# A minibinder against an Fe-S metabolism associated domain, mutant by mutant

The target is an Fe-S metabolism associated domain-containing protein from Pseudomonadota, and the binder is a helical minibinder of 75 residues.

Target sequence: MKPLPFSFERIKETFDFLQDWDARYHFITELGMKLPPLPTTDRSDRYRVPECMSTVYIRALRGSDGRYTFRGDSDTSTIKGVVAILLAMFDGRSAAEIEAFDADAAFEQLGLFEHLSPTRHVGVYAMVQRVKRQVQAVESTTAT

Starting binder sequence: MIKGIMNRVERAVDRAEEAGKGKSKRIRKRAKRRLIRLVKRIVKIIVKAPSSEDIDEKAVNKILAEMDEIIKGLQ

Co-folded model of the target and the binder:
């Protein structure tokens, strides 16, 4: 099971380098294009984030070492890029690390929330809750 | 039902943005932060429900009314 082809650390470095918001938006769109394809069988209500106005899918994948990777998609190129950033925050982490992770603080560090409409802000929050909920569900089916 | 609730939320946010036109940046930013907190509460109610049929609609409607009060304060 392969990790995402980008990391949150590199995303932060790139944002620090790119001070212009037009450049940052272009980079966000490029990140979305780099998301690994979500299989057609995963484009279902099971993996949908219904609180998002855009069509958004997120799937958590547990590795044998107990660390998670993710797949996701969206029908909107900018939102797909935001999904990529969000999944990078969680990629390679254990369930405990994901539960403890403060995604709001991480998005605030990027300054991204000031450039999203309120509805898109809340969509990000909904995506975070869906990630944590999927991980919790996978863990609850795991033997002691 | 979730789509219907989120459509109502989006319309309320659109109305707040319209009502905030002509207001100072400080006033708009404060209203935006308050709206985000209220909508996060709605999403929490939705996520906690075992199915869409179990969503506490009374609680959602109460929060939507709080959003309407913010919009009225901007006008």
């Amino acid at each position: 099971m392969k990790p995402l082809p980008f990391s949150f650390e590199r995303i932060k470095e790139t944002f620090d380098f790119l001070q212009d918001w037009d450049a940052r938006y272009h980079f966000i769109t490029e990140l979305g294009m780099k998301l690994p394809p979500l299989p057609t069988t995963d484009r279902s209500d099971r993996y949908r984030v219904p609180e998002c106005m855009s069509t958004v899918y997120i799937r958590a994948l547990r590795g044998s070492d107990g660390r998670y990777t993710f797949r996701g998609d969206s029908d909107t190129s900018t939102i797909k890029g935001v999904v990529a950033i969000l999944l990078a925050m969680f990629d390679g982490r254990s369930a405990a690390e994901i539960e403890a992770f403060d995604a709001d603080a991480a998005f605030e560090q990027l300054g991204l929330f000031e450039h999203l409409s309120p509805t898109r802000h809340v969509g990000v929050y909904a995506m975070v809750q869906r990630v944590k909920r999927q991980v919790q569900a996978v863990e609850s089916t795991t033997a002691t | 039902m979730i789509k219907g609730i989120m459509n109502r939320v989006e319309r309320a946010v659109d109305r707040a943005e319209e009502a905030g036109k002509g207001k100072s940046k400080r006033i708009r930013k404060r209203a935006k932060r308050r709206l985000i907190r209220l909508v996060k509460r709605i999403v929490k109610i939705i996520v906690k429900a075992p199915s869409s049929e179990d969503i506490d609609e009374k609680a959602v409607n109460k929060i939507l009314a709080e959003m309407d009060e913010i919009i009225k304060g901007l006008q």

The site on the target has two parts. Helices supply D104, P118, T119, H121, V122, Y125, A126, Q129, R130 and R133, while P50, E51 and M53 lie in a loop region. All structures and outcomes described here are computed predictions, and none has been measured in an experiment.

Each mutant is built from the best design so far, called the parent, and compared with it. The first parent is the starting binder, whose placement on the target is too uncertain for contacts to be assigned.

## 1. Positions 7 and 13

This mutant changes N to S at position 7 and V to E at position 13, both in binder helix 1 and neither with a known target partner. If these edits are introduced, the predicted verdict for binding is impairment, and the parent stays. The mutant cannot be placed reliably either, so contacts offer no explanation.

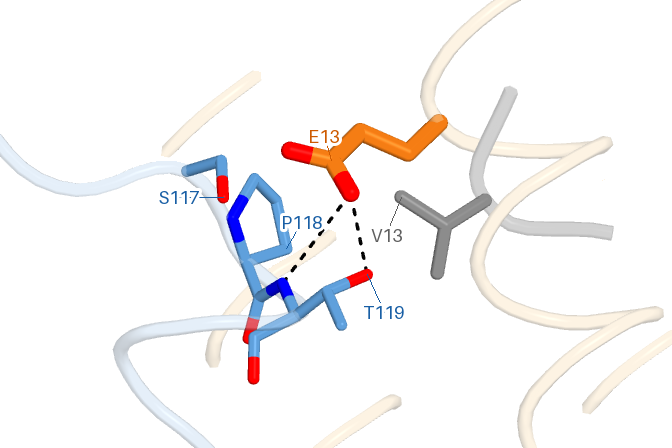
V to E at binder position 13, with the old side chain in gray, the new one in orange, and target S117, P118 and T119 in blue. Only one of the repeated predictions is pictured each time, with dashes for its possible hydrogen bonds; the description keeps to bonds found in a majority of the models.

## 2. Positions 36 and 40

In binder helix 2, the edits are I to F at position 36 and K to V at position 40, again with the old contacts unknown. It seems from the prediction that this pair is unfavorable to binding, and it is dropped. The pose remains uncertain, so we cannot tell whether the added bulk, the lost charge or something else matters.

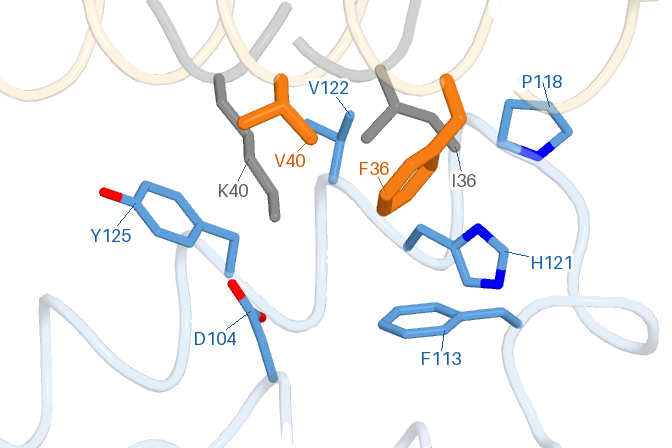
I to F at position 36 and K to V at position 40, with target D104, F113, P118, H121, V122 and Y125.

## 3. Positions 40 and 43

Next come K to Q at position 40 and V to E at position 43, helix 2 residues with no assigned contacts in the parent. Once these edits are made, the binder is expected to grip the target more loosely, so neither is kept. Both make the helix more negative, but without a trustworthy pose the cause stays open.

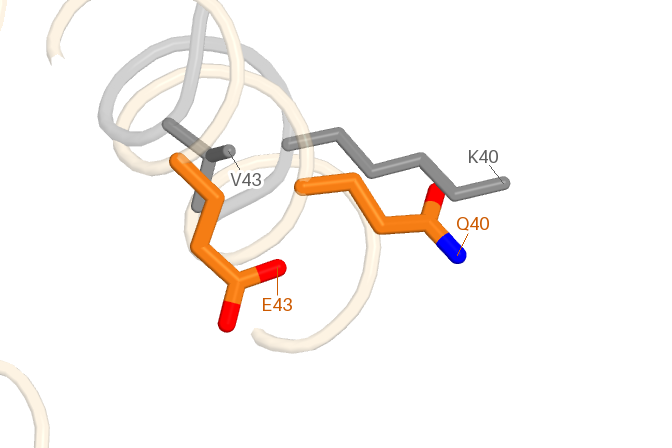
K to Q at position 40 and V to E at position 43, with the old binder laid onto the new pose.

## 4. Position 32

K to E at position 32 reverses a charge in helix 2, where the lysine has no identifiable partner. For the binder carrying this edit, predicted association is favored over the parent, and the mutant becomes the new parent.

The complex now has a well-defined pose, with binder E32 resting against target P118. Proline has no charge to pair with, so the glutamate probably offers the ring its methylene groups. This contact alone does not explain the preference over lysine, which has methylenes too.

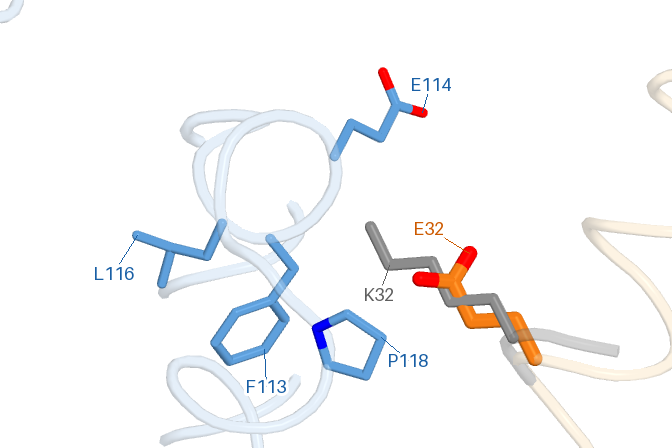
K to E at position 32, with target F113, E114, L116 and P118.

## 5. Position 2

The edit is I to M at position 2, in helix 1, where the isoleucine lies against target P50 and E51. It is predicted to disfavor complex formation strongly, and I2 stays. The binder loses its well-defined placement altogether. Perhaps the stiff, branched isoleucine seats this end of the helix on the target loop in a way that flexible methionine cannot.

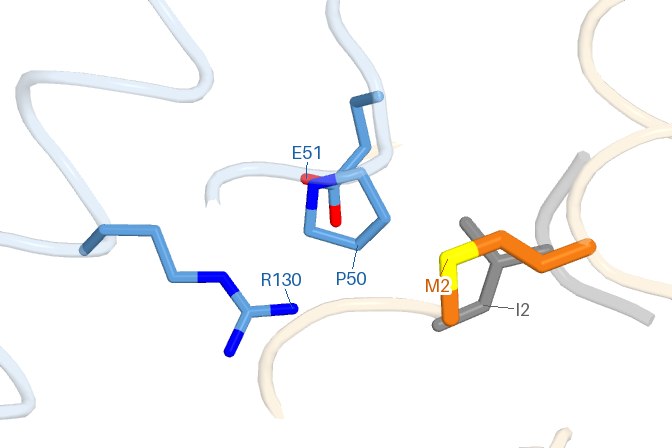
I to M at position 2, with target P50, E51 and R130.

## 6. Position 32

E to D at position 32 shortens the side chain that meets target P118. Here is a mutant that underperforms the parent in modelled binding, so E32 is retained. Aspartate makes no lasting target contact, and binder K40 loses its hydrogen bond to target H121. Because the charge is unchanged, the result suggests that reach matters here and a negative charge alone is insufficient.

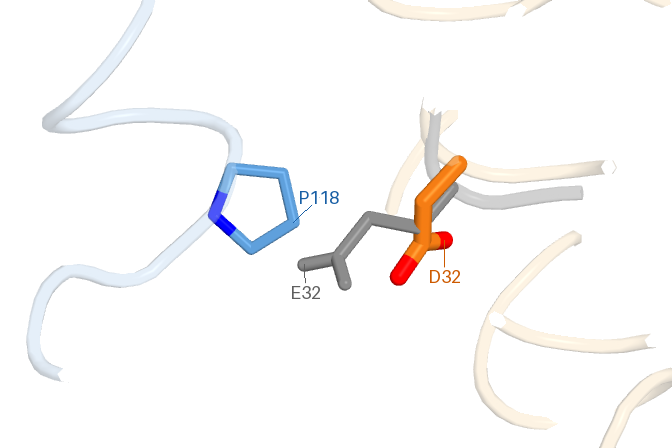
E to D at position 32, with target P118.

## 7. Position 47

This mutant changes V to Q at position 47, in helix 2. The valine nestles against target Q129, R130 and R133, and its backbone hydrogen-bonds to R133. If glutamine is introduced, the computed verdict is impaired binding, and the parent stands.

Q47 hydrogen-bonds to target E51 and the backbone of A126, touches E51, R130 and R133, and keeps the backbone bond to R133. Elsewhere, however, binder I2 leaves target E51 and binder K40 loses its bond to target H121. New hydrogen bonds may not repay the cost of stripping water from an amide and disturbing other contacts.

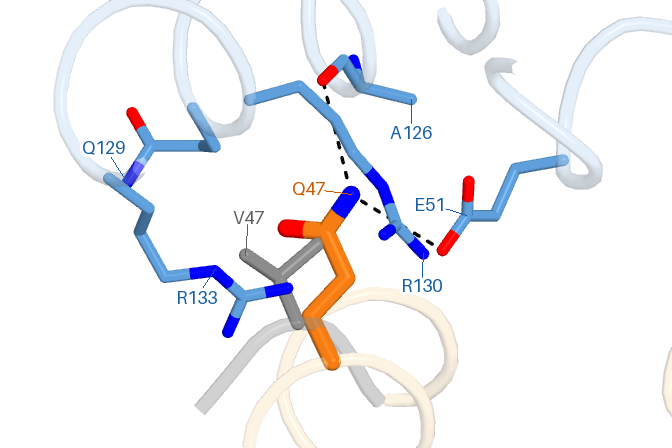
V to Q at position 47, with target E51, A126, Q129, R130 and R133.

## 8. Positions 3 and 7

Helix 1 receives K to R at position 3 and N to Q at position 7. The lysine sits near target R48, also positive, while the asparagine grazes target M53. The pair seems inconsequential for predicted binding and is not carried forward. Neither new side chain holds a target contact, which suggests that both positions are peripheral.

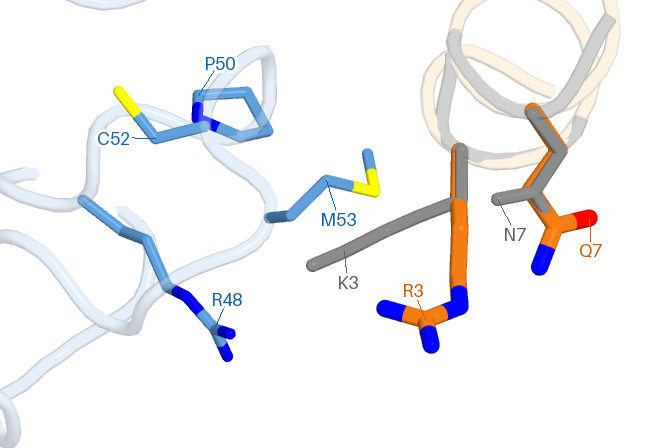
K to R at position 3 and N to Q at position 7, with target R48, P50, C52 and M53.

## 9. Positions 44 and 47

The edits are K to V at position 44 and V to H at position 47, both in helix 2. K44 only brushes target Y125, whereas V47 meets target Q129, R130 and R133. With both edits made, the binder is predicted to hold the target more loosely, and the parent remains.

V44 still only brushes Y125. H47 keeps the Q129 contact and the backbone bond but stops packing against the arginines, and binder K40 again loses its bond to target H121. A poor fit of the histidine ring is plausible, though the edits are not separated.

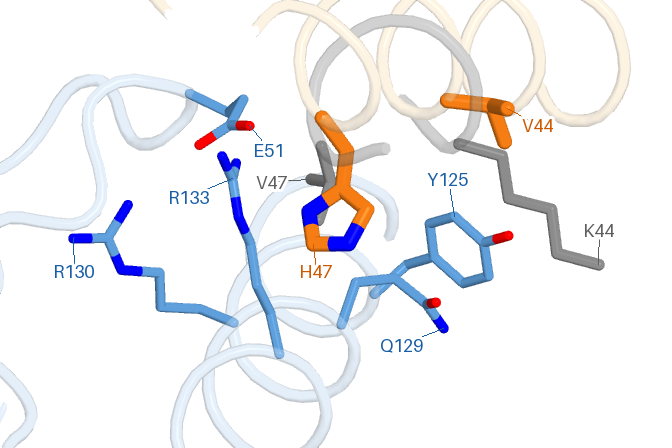
K to V at position 44 and V to H at position 47, with target E51, Y125, Q129, R130 and R133.

## 10. Position 39

V to A at position 39 trims a helix 2 side chain that presses on target V122. For this mutant, computed association is favored over the parent by a large margin, and it takes over as parent.

A39 still touches V122, and binder K40 now also packs against target H121. The smaller residue may let the helix settle more snugly, and alanine also suits a helix better than valine does.

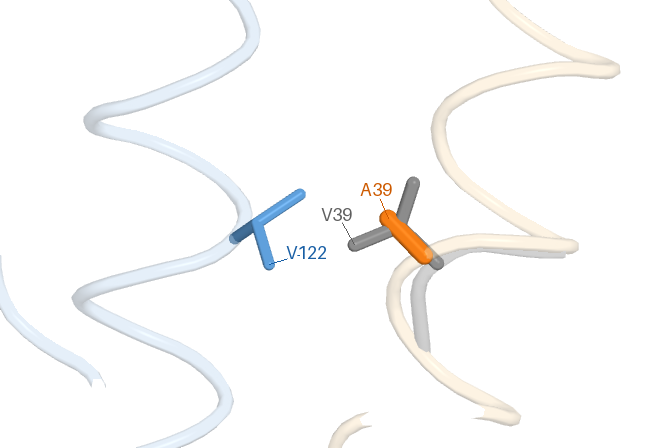
V to A at position 39, with target V122.

## 11. Positions 13 and 64

This mutant combines V to F at position 13, in helix 1, with L to F at position 64, in helix 3. V13 touches target P118, and L64 has no consistent target partner. The pair is expected to favor complex formation, and both edits pass into the parent.

F13 spreads across target P118, T119 and V122, although binder V43 gives up its contact with target E51. F64 still does not engage the target steadily. The broader nonpolar coverage at position 13 is an appealing explanation, but F64 could act through the binder's fold, so neither edit can be credited alone.

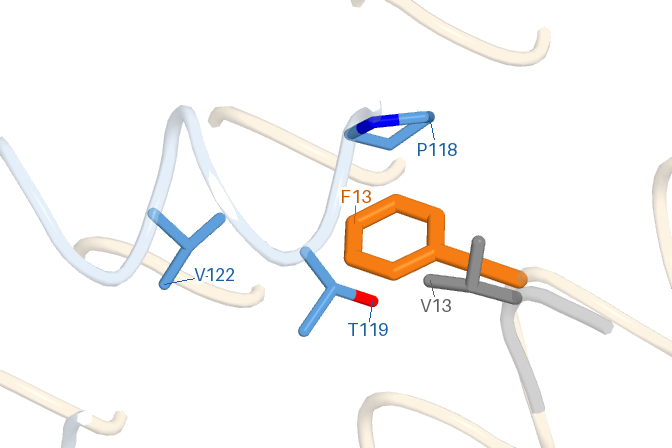
V to F at position 13, with target P118, T119 and V122.

## 12. Positions 10 and 51

The edits are E to K at position 10, in helix 1, and S to G at position 51, in a loop. Binder E10 leans on target T119, while binder S51 has no stable contact. The resulting binder greatly underperforms the parent in predicted binding and is set aside.

The pose shifts. K10 loses T119, binder I2 leaves target P50 and E51, and binder M6 also leaves E51. In exchange, G51 grazes target R133, binder E53 forms a salt bridge with it, and binder V43 meets target E51 and Q129. Releasing these helix 1 contacts probably outweighs the gains, though either the charge reversal or the looser loop could trigger it.

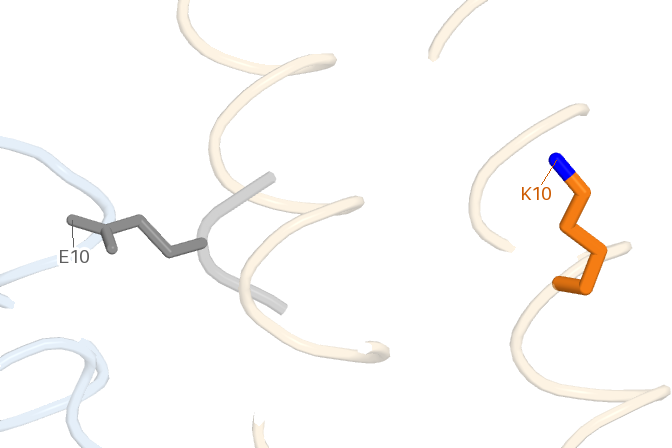
E to K at position 10, with the old binder laid onto the new pose.

## 13. Position 47

V to Y at position 47 puts an aromatic ring where valine contacts target Q129, R130 and R133. The predicted verdict for binding is impairment, so valine stays.

Y47 keeps Q129, R133 and the backbone bond, and adds a hydrogen bond to target Q136. It loses R130, and binder K3 comes close to the like-charged target R48. The ring may be too long for the niche that valine fills.

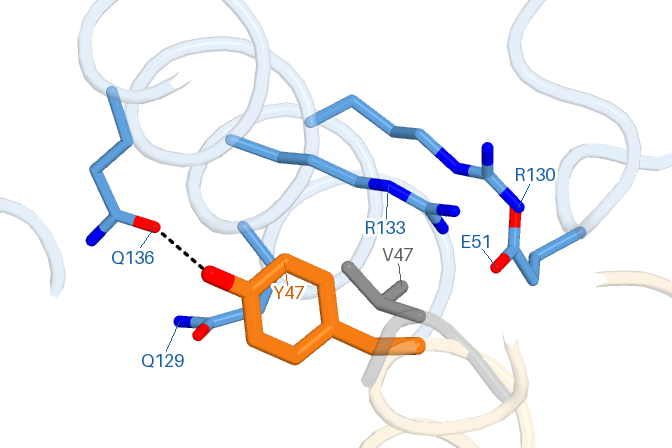
V to Y at position 47, with target E51, Q129, R130, R133 and Q136.

## 14. Position 36

I to H at position 36 replaces a helix 2 residue lying against target P118 and H121. In the prediction this edit seems highly unfavorable to binding, and it is discarded.

H36 touches the same residues, but its neighbors suffer. Binder F13 loses target T119, binder E32 loses target P118, and binder K40 loses its hydrogen bond to target H121. A flat, polar ring probably seats differently from isoleucine and unsettles the whole patch.

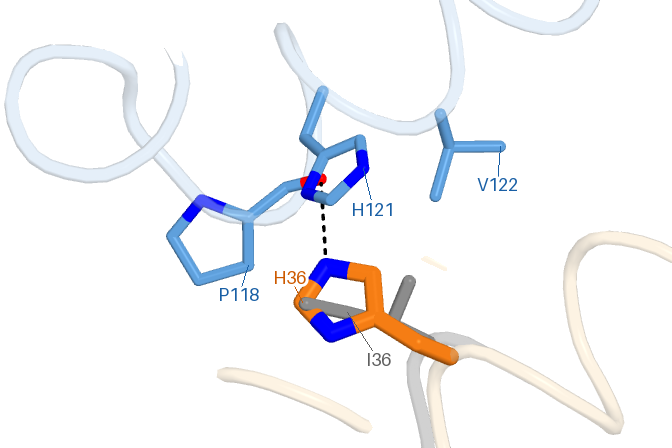
I to H at position 36, with target P118, H121 and V122.

## 15. Positions 2 and 47

Here I to F at position 2 accompanies V to W at position 47. I2 rests on target P50 and E51, and V47 on target Q129, R130 and R133. Once both are changed, the modelled grip is far looser than the parent's, and neither edit is kept.

F2 has no persistent target contact. W47 touches Q129 and R133 and hydrogen-bonds to the Q129 backbone, but loses R130 and the backbone bond to R133. Both rings may be oversized, and their shares of the damage are unknown.

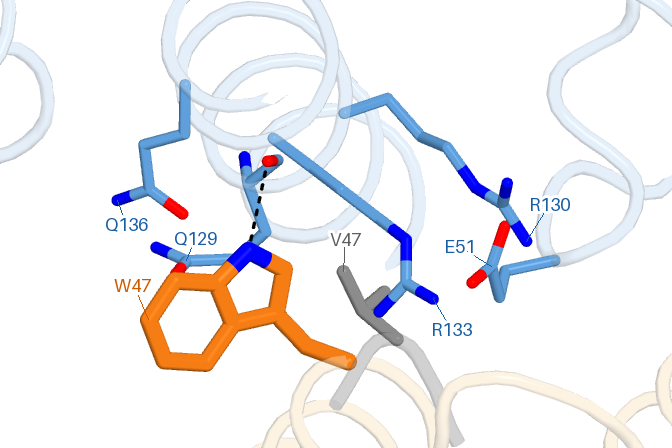
V to W at position 47, with target E51, Q129, R130, R133 and Q136.

## 16. Positions 10 and 44

The edits are E to L at position 10, which contacts target T119, and K to L at position 44, which skims target Y125 and Q129. For this mutant, predicted association is on par with the parent, which is retained.

L10 keeps the T119 contact and L44 settles against Q129. Unless the edits offset each other, position 10 appears not to need a negative charge.

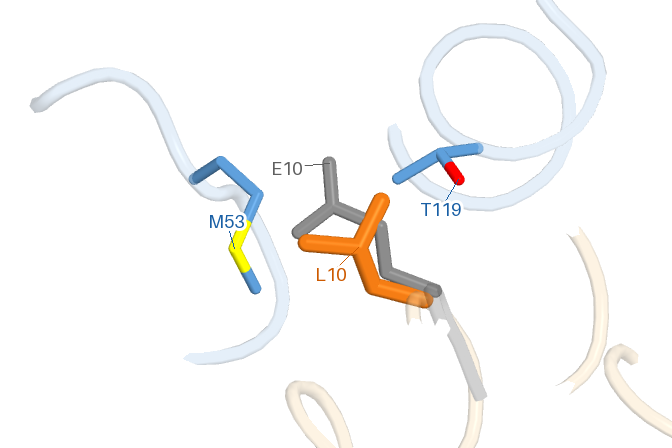
E to L at position 10, with target M53 and T119.

## 17. Position 44

K to I at position 44 changes only the lysine that skims target Y125 and Q129. The edit is predicted to leave complex formation essentially unaffected and is not carried forward.

I44 packs against both residues, while binder K3 again approaches target R48. The added packing may be offset by that repulsion, or may simply count for little at this position.

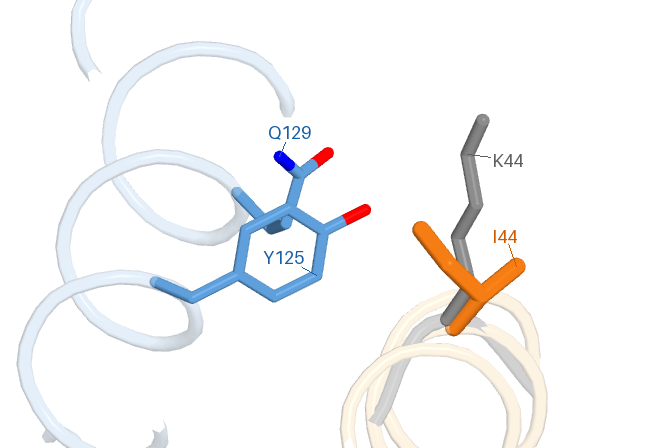
K to I at position 44, with target Y125 and Q129.

## What this target wants from a binder

The best design overall is mutant 11, which ranks far above the start in predicted binding and has a confidently modelled interface. It carries V to F at position 13, K to E at position 32, V to A at position 39 and L to F at position 64.

Final binder sequence: MIKGIMNRVERAFDRAEEAGKGKSKRIRKRAERRLIRLAKRIVKIIVKAPSSEDIDEKAVNKIFAEMDEIIKGLQ

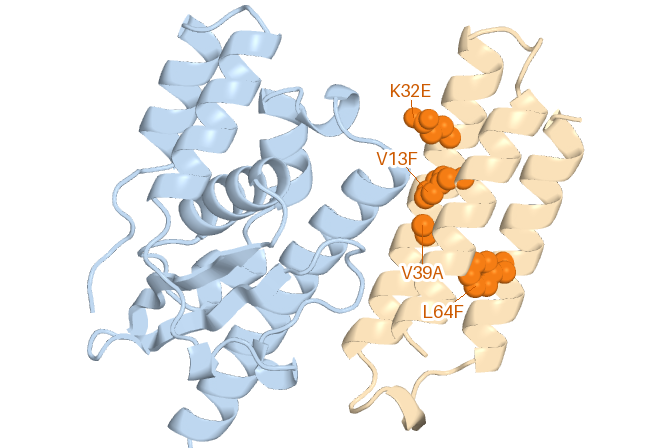
The whole final complex, with the target in pale blue, the binder in pale orange, and side chains that differ from the start as orange spheres.

The predictions favor a closely fitted, largely nonpolar face built from binder helices 1 and 2. Around target P118, H121 and V122, they prefer glutamate's reach at binder position 32, a branched aliphatic residue at 36 and a small alanine at 39. Phenylalanine at 13 covers the same patch, although its benefit is seen only together with F64.

Binder K40 supplies a salt bridge to target D104, a hydrogen bond to H121 and packing against Y125, while binder V43 covers target Y125 and A126. Binder I2, M6 and I46 present nonpolar side chains to the target loop at E51. Compact valine is preferred at binder position 47, where its backbone joins those of binder A49 and P50 in hydrogen-bonding to target R133. Binder positions 3, 7 and 44 look more permissive, and position 10 appears to accept glutamate or leucine against target T119.

The predictions argue against methionine at position 2, aspartate at 32, histidine at 36, and polar or bulky replacements at 47. They also disfavor lysine at 10 combined with glycine at 51. Above all, they discourage gaining a hydrogen bond or salt bridge at the expense of packing that is already in place.